Side-chain swaps in a minibinder for an archaeal oxidoreductase domain protein

The target is an archaeal GFO/IDH/MocA-like oxidoreductase domain-containing protein. Its site spans helices, strands and loops, mixing hydrophobic patches with charged side chains. All structures and binding effects here are computed, not measured.

Target sequence: MSSKRVGPYNPRIRDVGIIIDLGVHDIDIMSFLLEEKVKTVYATGGKRIHPFEDFATILMTFGNTCTGLIDTNWHTPHKVRSLTVVADKGIAEVDYIEQKLILFDKEWEKDAKIERKEPLAIELDCFINYLKKNTAPPVSGEEGLHALEVAISAIDSYMNNKIIKI

Starting 84-residue binder: MNIDKLISLFNFPRILFALLHAAASAPGKPEEAKFFARIAFRQFDFLIDDSDPESSERLRRKLDEAKRELEEALDDDDDDDFDQ

Backbone model:
Amino acid sequence: MSSKRVGPYNPRIRDVGIIIDLGVHDIDIMSFLLEEKVKTVYATGGKRIHPFEDFATILMTFGNTCTGLIDTNWHTPHKVRSLTVVADKGIAEVDYIEQKLILFDKEWEKDAKIERKEPLAIELDCFINYLKKNTAPPVSGEEGLHALEVAISAIDSYMNNKIIKI
Amino acid sequence: MNIDKLISLFNFPRILFALLHAAASAPGKPEEAKFFARIAFRQFDFLIDDSDPESSERLRRKLDEAKRELEEALDDDDDDDFDQ
Repeated sequence: MSSKRVGPYNPRIRDVGIIIDLGVHDIDIMSFLLEEKVKTVYATGGKRIHPFEDFATILMTFGNTCTGLIDTNWHTPHKVRSLTVVADKGIAEVDYIEQKLILFDKEWEKDAKIERKEPLAIELDCFINYLKKNTAPPVSGEEGLHALEVAISAIDSYMNNKIIKI
Repeated sequence: MNIDKLISLFNFPRILFALLHAAASAPGKPEEAKFFARIAFRQFDFLIDDSDPESSERLRRKLDEAKRELEEALDDDDDDDFDQ
């Protein structure tokens, strides 16, 4: 599967690069969709206008034949958040900005109905409700720590030009 | 391919919750909890669109409430552990 997570530079981000700020989202998403932890990571990237990396390409292996590729930068004037999943039953194309999910193969194409919601409000309410013990956590902290570990390893990978085993 | 998992991604930025849950689940490790919380809460702060003042004020109030609730959850509430 492959993703694009790009947009304009935000100068208020001073203490992290794009791999932790944006790349971590797609690392988690790919692990979630595959139901597998990342096995290896290789990344390229660099700094152009930011104290840390402001563009990166991240390649991940998950299982025997599963791979993930992330393309991310802060040099694109328009925000793009997209994912392509190639599976045995067809292809899914996701556009998070336009809130579109298209499923297709050689014979057919279907547009999935996506209800527009307020994700930041939902997430903050969900966390407050979790702390007050009203709900079960929808995502575990272990999943987040794994994604962050892989992001840190991707930084090490691009800086040292080597494949990292997770 | 699980279509329901794909649909779920549109309305829940998973990683931000996951990092906050990790922070809340490690009360005996204050430096790790602080790091995870800082990563997540800063991303919320950056994602709030200030061009709509009513919406952004509401979201910042929720963000401040989440910060307070996490801080309370991490505090050692041992009223029974007095000094003799």

Swaps are always in the binder, and each candidate is built from and compared with the best design so far.

1. Q: Binder L59, in helix 4, rests against target L120 and A121. What does L59W do? A: The candidate ranks worse. Tryptophan keeps both partners, but other binder contacts to target A121 and E123 disappear, so its bulk may disturb nearby packing.

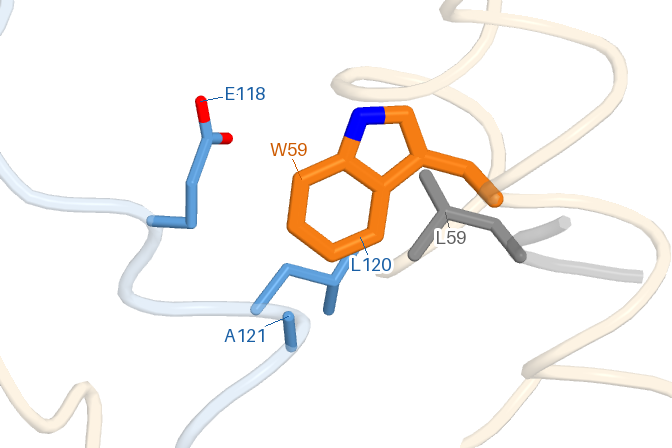
L59W beside target L120 and A121, with the old side chain gray, the new one orange and target residues blue. The close-ups each come from a single predicted structure, whose polar contacts are dashed; a bond that most other predictions lack is treated as absent in the text.

2. Q: Binder F12 touches target E123, C126, P138 and V139, binder R14 forms salt bridges with target D28 and E143, and binder Q43 hydrogen-bonds to target H25. How do F12V, R14L and Q43H fare together? A: Predicted affinity decreases sharply. H43 hydrogen-bonds to target D21, but V12 loses steady contact and L14 keeps only target F32. Lost packing and charge pairing are plausible causes, though no swap is isolated.

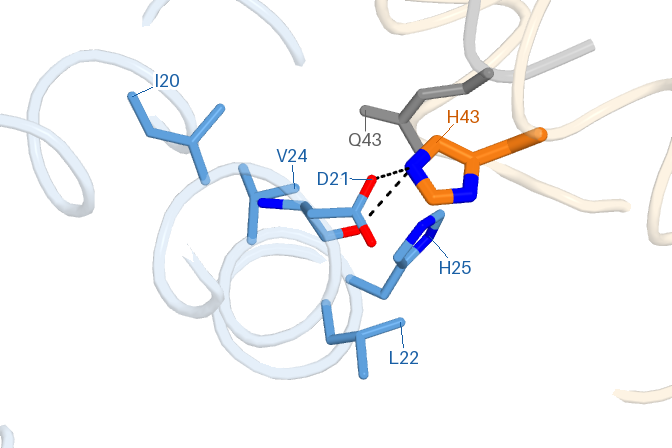
Q43H near target D21 and H25.

3. Q: Binder F44, in helix 3, lies against target L120, E123 and L124. What follows from F44L? A: It scores above the starting design and is carried forward. Leucine only grazes those residues, while binder D49 gains a salt bridge to target R12. A smaller side chain may let the helices settle more comfortably.

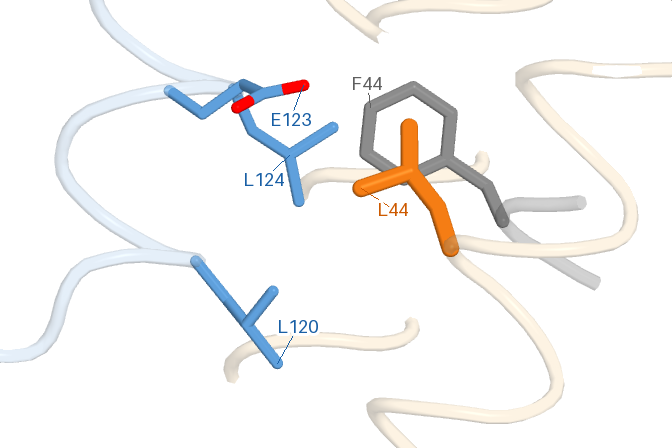
F44L beside target L120, E123 and L124.

4. Q: Binder F10 covers target V94, Y96, Q99 to L101 and I114. Binder F17 contacts target E123, C126, F127 and P137 to V139, and binder S51 skims target L120. What about F10A, F17L and S51E? A: This candidate ranks worse. A10 keeps only target I114 and a hydrogen bond to Q99, L17 retains target F127, P138 and V139, and E51 has no lasting partner. Shrinking both rings may cost too much hydrophobic burial.

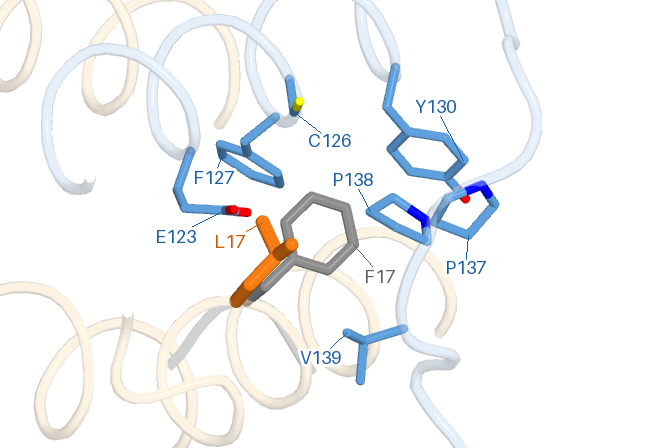
F17L near target F127, P138 and V139.

5. Q: Binder A18, in helix 2, touches target V139. Does A18S matter? A: Predicted affinity holds about level. Serine hydrogen-bonds to the target backbone at S140 and G144, perhaps just repaying the cost of burying a hydroxyl.

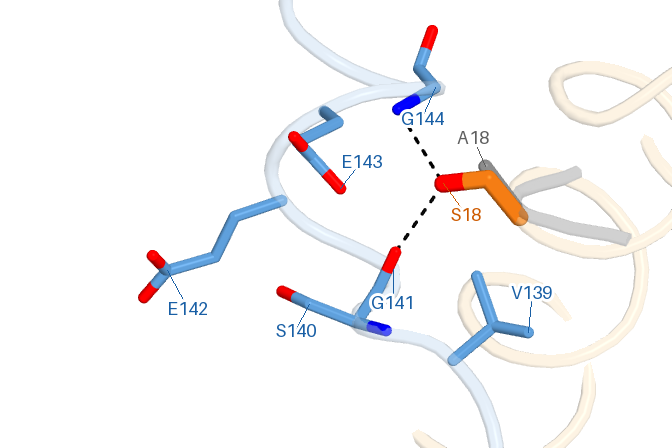
A18S near target V139, S140 and G144.

6. Q: Binder L47, in helix 3, meets target L120. What happens with L47A? A: The ranking hardly moves. Alanine still reaches that leucine, suggesting the longer side chain adds little.

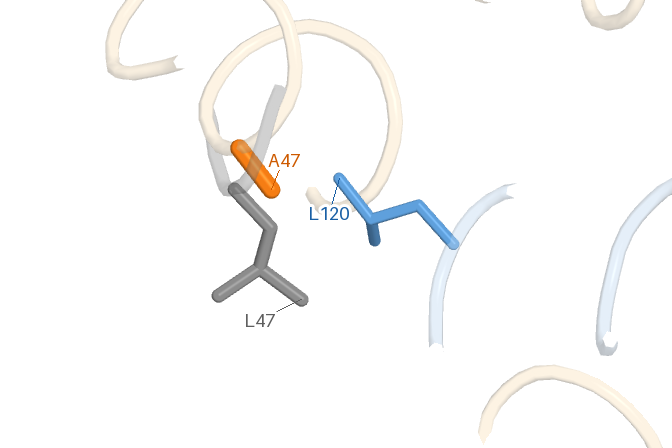
L47A beside target L120.

7. Q: Binder L6 touches target L33 and L101, and binder L9 touches target I29, F32, L33 and Y96. Binder H21 hydrogen-bonds to target Y130 and the backbone of V139 and G141. How do L6M, L9K and H21S score? A: About the same as the best design so far. M6 keeps only target L33, K9 only target F32, and S21 only the bond to target V139. New contacts from binder F17 to target L120, E123 and L124 may compensate.

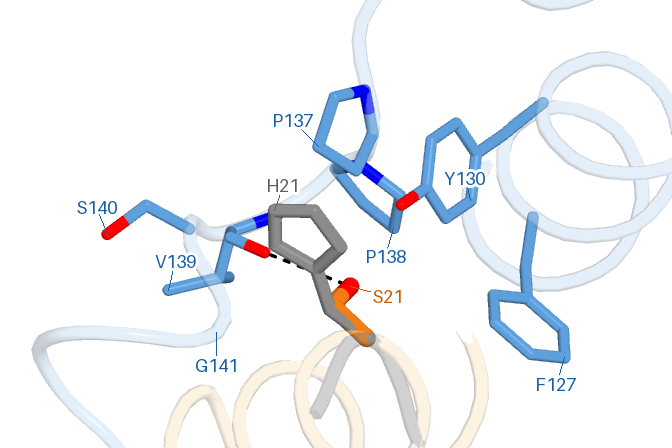
H21S near target Y130, V139 and G141.

8. Q: Binder H21 has those same hydrogen bonds, binder A26 sits in a loop without a steady partner, and binder K62 forms a salt bridge with target D125. What comes of H21Y, A26R and K62L? A: Predicted affinity increases, and all three swaps join F44L in the best design so far. Y21 hydrogen-bonds to the backbone of target F127 and lies against F127, Y130, P137 and P138. R26 reaches target L145, while L62 gives up the salt bridge but still touches target A121 and L124. Better coverage of hydrophobic surface may explain the gain, which cannot be assigned to one swap.

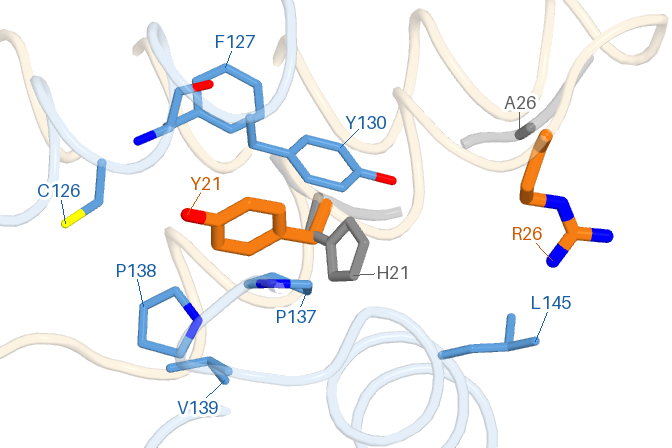
H21Y and A26R near target F127, Y130, P137, P138 and L145.

9. Q: Binder L9 nestles among target I29, F32, L33 and Y96, binder S25 brushes target Y130, and binder I39 meets target I20. Where do L9Y, S25E and I39L land? A: They score below the best design so far. Y9 hydrogen-bonds to target D28 but leaves L33 and Y96. E25 stays peripheral, and L39 adds target V16. Tyrosine may fit poorly, though this candidate cannot separate the swaps.

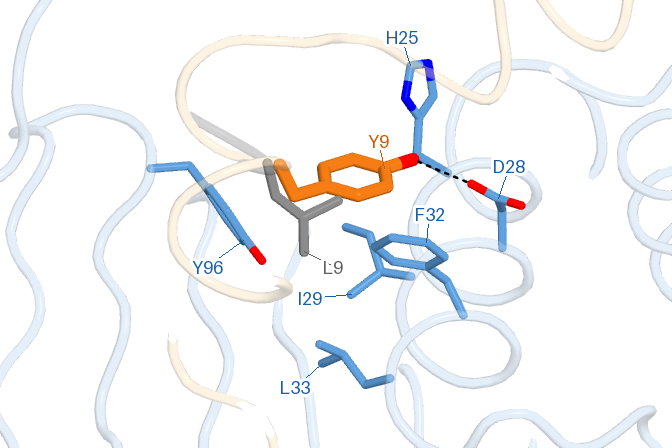
L9Y near target D28, I29, F32, L33 and Y96.

10. Q: Binder F36, in helix 3, contacts target L145 and L148. What is the effect of F36L? A: Predicted affinity is essentially unchanged. Leucine keeps only target L145, and binder L19 and F35 also lose target L148, so contact there seems dispensable.

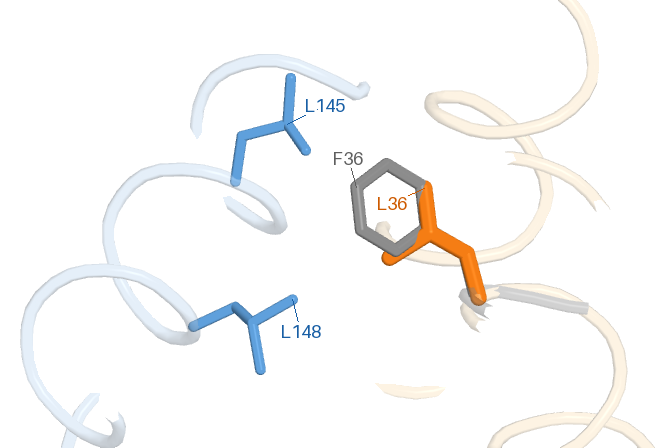
F36L beside target L145 and L148.

11. Q: Binder L9, in helix 1, still sits among target I29, F32, L33 and Y96. How does L9Y do alone? A: It ranks worse. Tyrosine again trades target L33 and Y96 for a bond to D28, and could account for candidate 9's result. Since lysine loses more contacts in candidate 7 without a net penalty, the rigid ring's bulk is a likelier cause than lost contact alone.

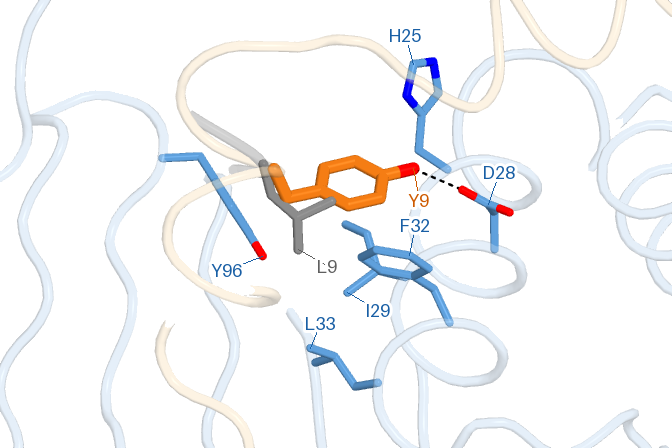
L9Y among target D28, I29, F32, L33 and Y96.

12. Q: Binder I3 touches target L103, binder R14 pairs with target D28 and E143, and binder I48 grazes target L120. What results from I3A, R14H and I48L? A: Predicted affinity decreases. A3 makes only faint contact, as does L48. H14 hydrogen-bonds to target D28 but forms neither salt bridge. As in candidate 2, losing the positive charge is a plausible, unisolated cause.

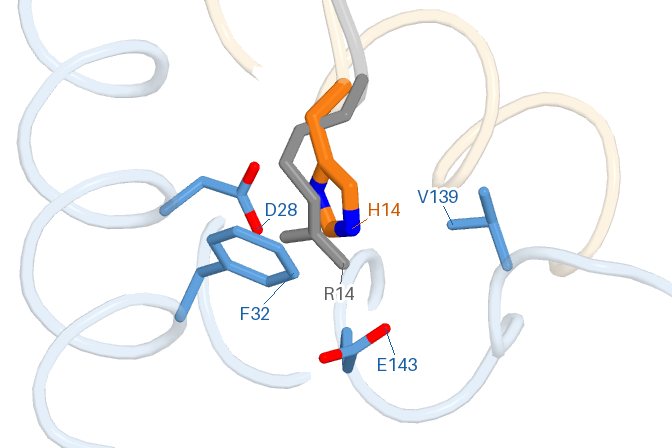
R14H near target D28, F32, V139 and E143.

13. Q: Binder P13, in the loop before helix 2, lightly brushes target H25. Does P13A shift the ranking? A: The candidate scores about level. Alanine is just as marginal, and the loop apparently manages without proline's rigidity.

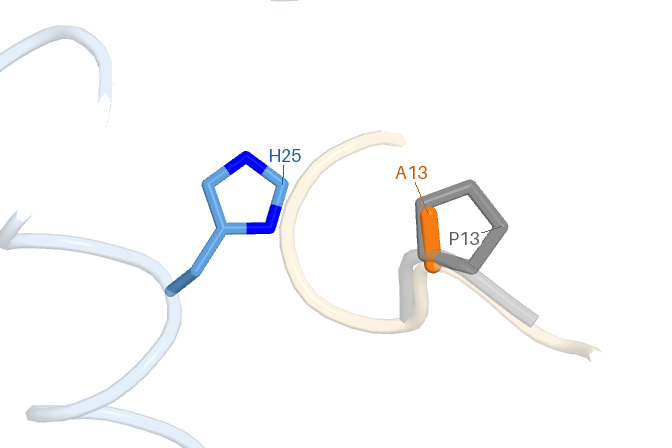
P13A near target H25.

14. Q: Binder M1 touches target I91 and A92, while binder K5 and R42 form salt bridges with target E35 and D15, respectively. How do M1I, K5D and R42E fare? A: The candidate ranks far worse. I1 moves to target L33 and V85, D5 sits close to the like charge of target E35, and E42 loses its salt bridge. Reversing two charges beside acidic partners probably hurts, although their shares are unknown.

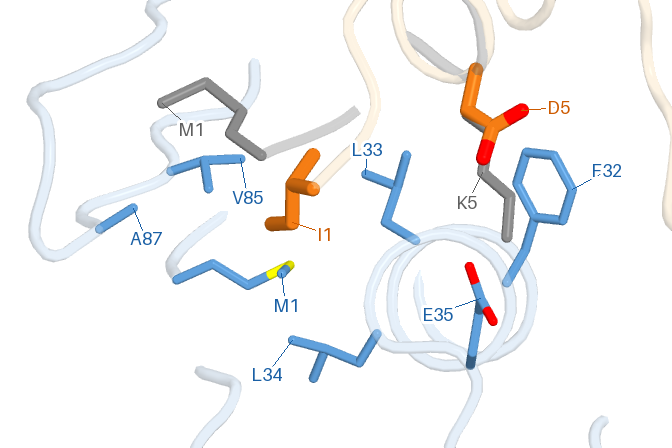
M1I and K5D near target F32, L33, E35 and V85.

15. Q: Binder F10, in a loop, spreads across target V94, Y96, Q99 to L101 and I114. What does F10I change? A: Predicted affinity stays much the same. Isoleucine keeps only target Q99 and I114, so the contacts do not explain the outcome.

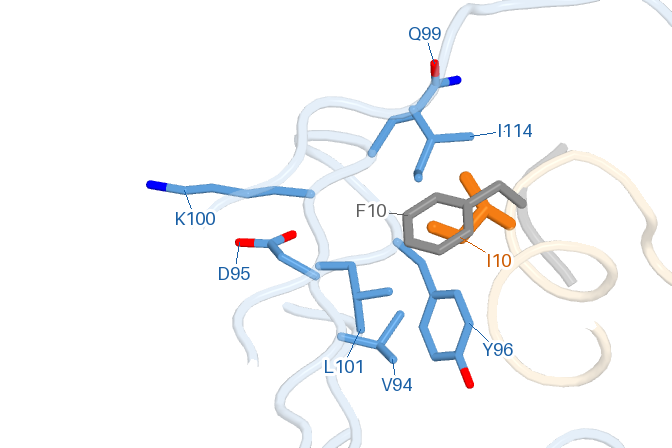
F10I near target Y96, Q99, L101 and I114.

16. Q: Binder F46, in helix 3, leans on target R12 and I13. What about F46R? A: It ranks roughly level. Arginine only skims target N10, I13 and D21, suggesting that the ring contributes little here.

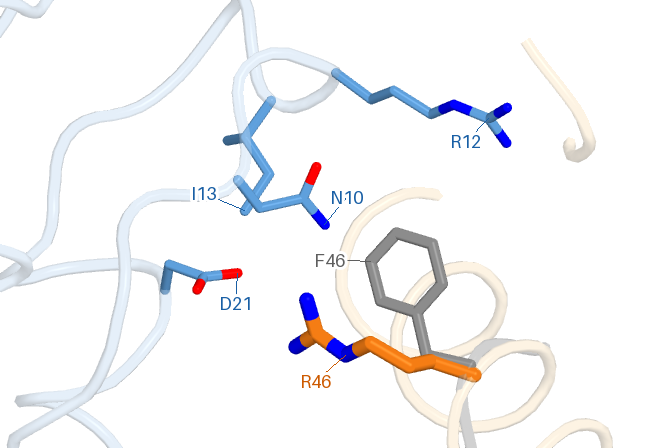
F46R near target N10, R12, I13 and D21.

The overall best is candidate 8, carrying H21Y, A26R, F44L and K62L. It scores far above the starting design, and its interface is predicted with confidence.

Final sequence: MNIDKLISLFNFPRILFALLYAAASRPGKPEEAKFFARIAFRQLDFLIDDSDPESSERLRRLLDEAKRELEEALDDDDDDDFDQ

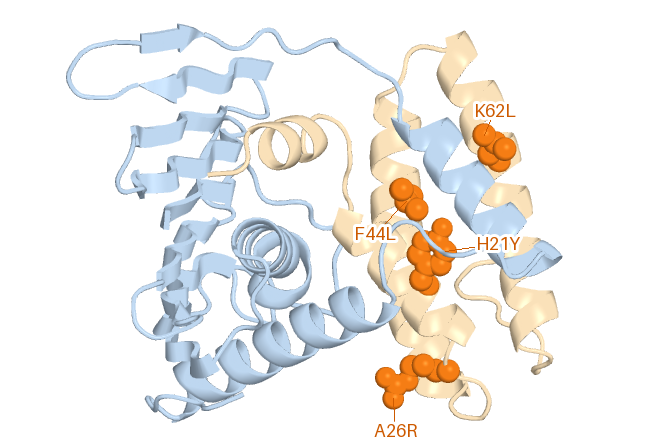
The final complex, with the target pale blue, the binder pale orange and side chains that differ from the start as orange spheres.

The predictions favor positive charges facing the target's acidic residues: binder R14 at target D28 and E143, K5 at target E35, and R42 at target D15. Candidates that remove these rank worse, though always with other swaps present.

They also favor hydrophobic side chains of suitable size. Leucine is preferred to phenylalanine at binder position 44 and to tryptophan at 59, both beside target L120, and to tyrosine at 9, beside target I29 and F32. Binder Y21 against target F127 and Y130, R26 against target L145 and L62 against target L124 are favored as a set. Binder F12 and F17 are worth keeping on the evidence of combined swaps, while positions 10, 13, 18, 36, 46 and 47 each tolerate the single swap tried.

The things to avoid are bulky rings at binder positions 9, 44 and 59, acidic side chains facing acidic target residues, and assuming that an extra hydrogen bond will raise predicted affinity.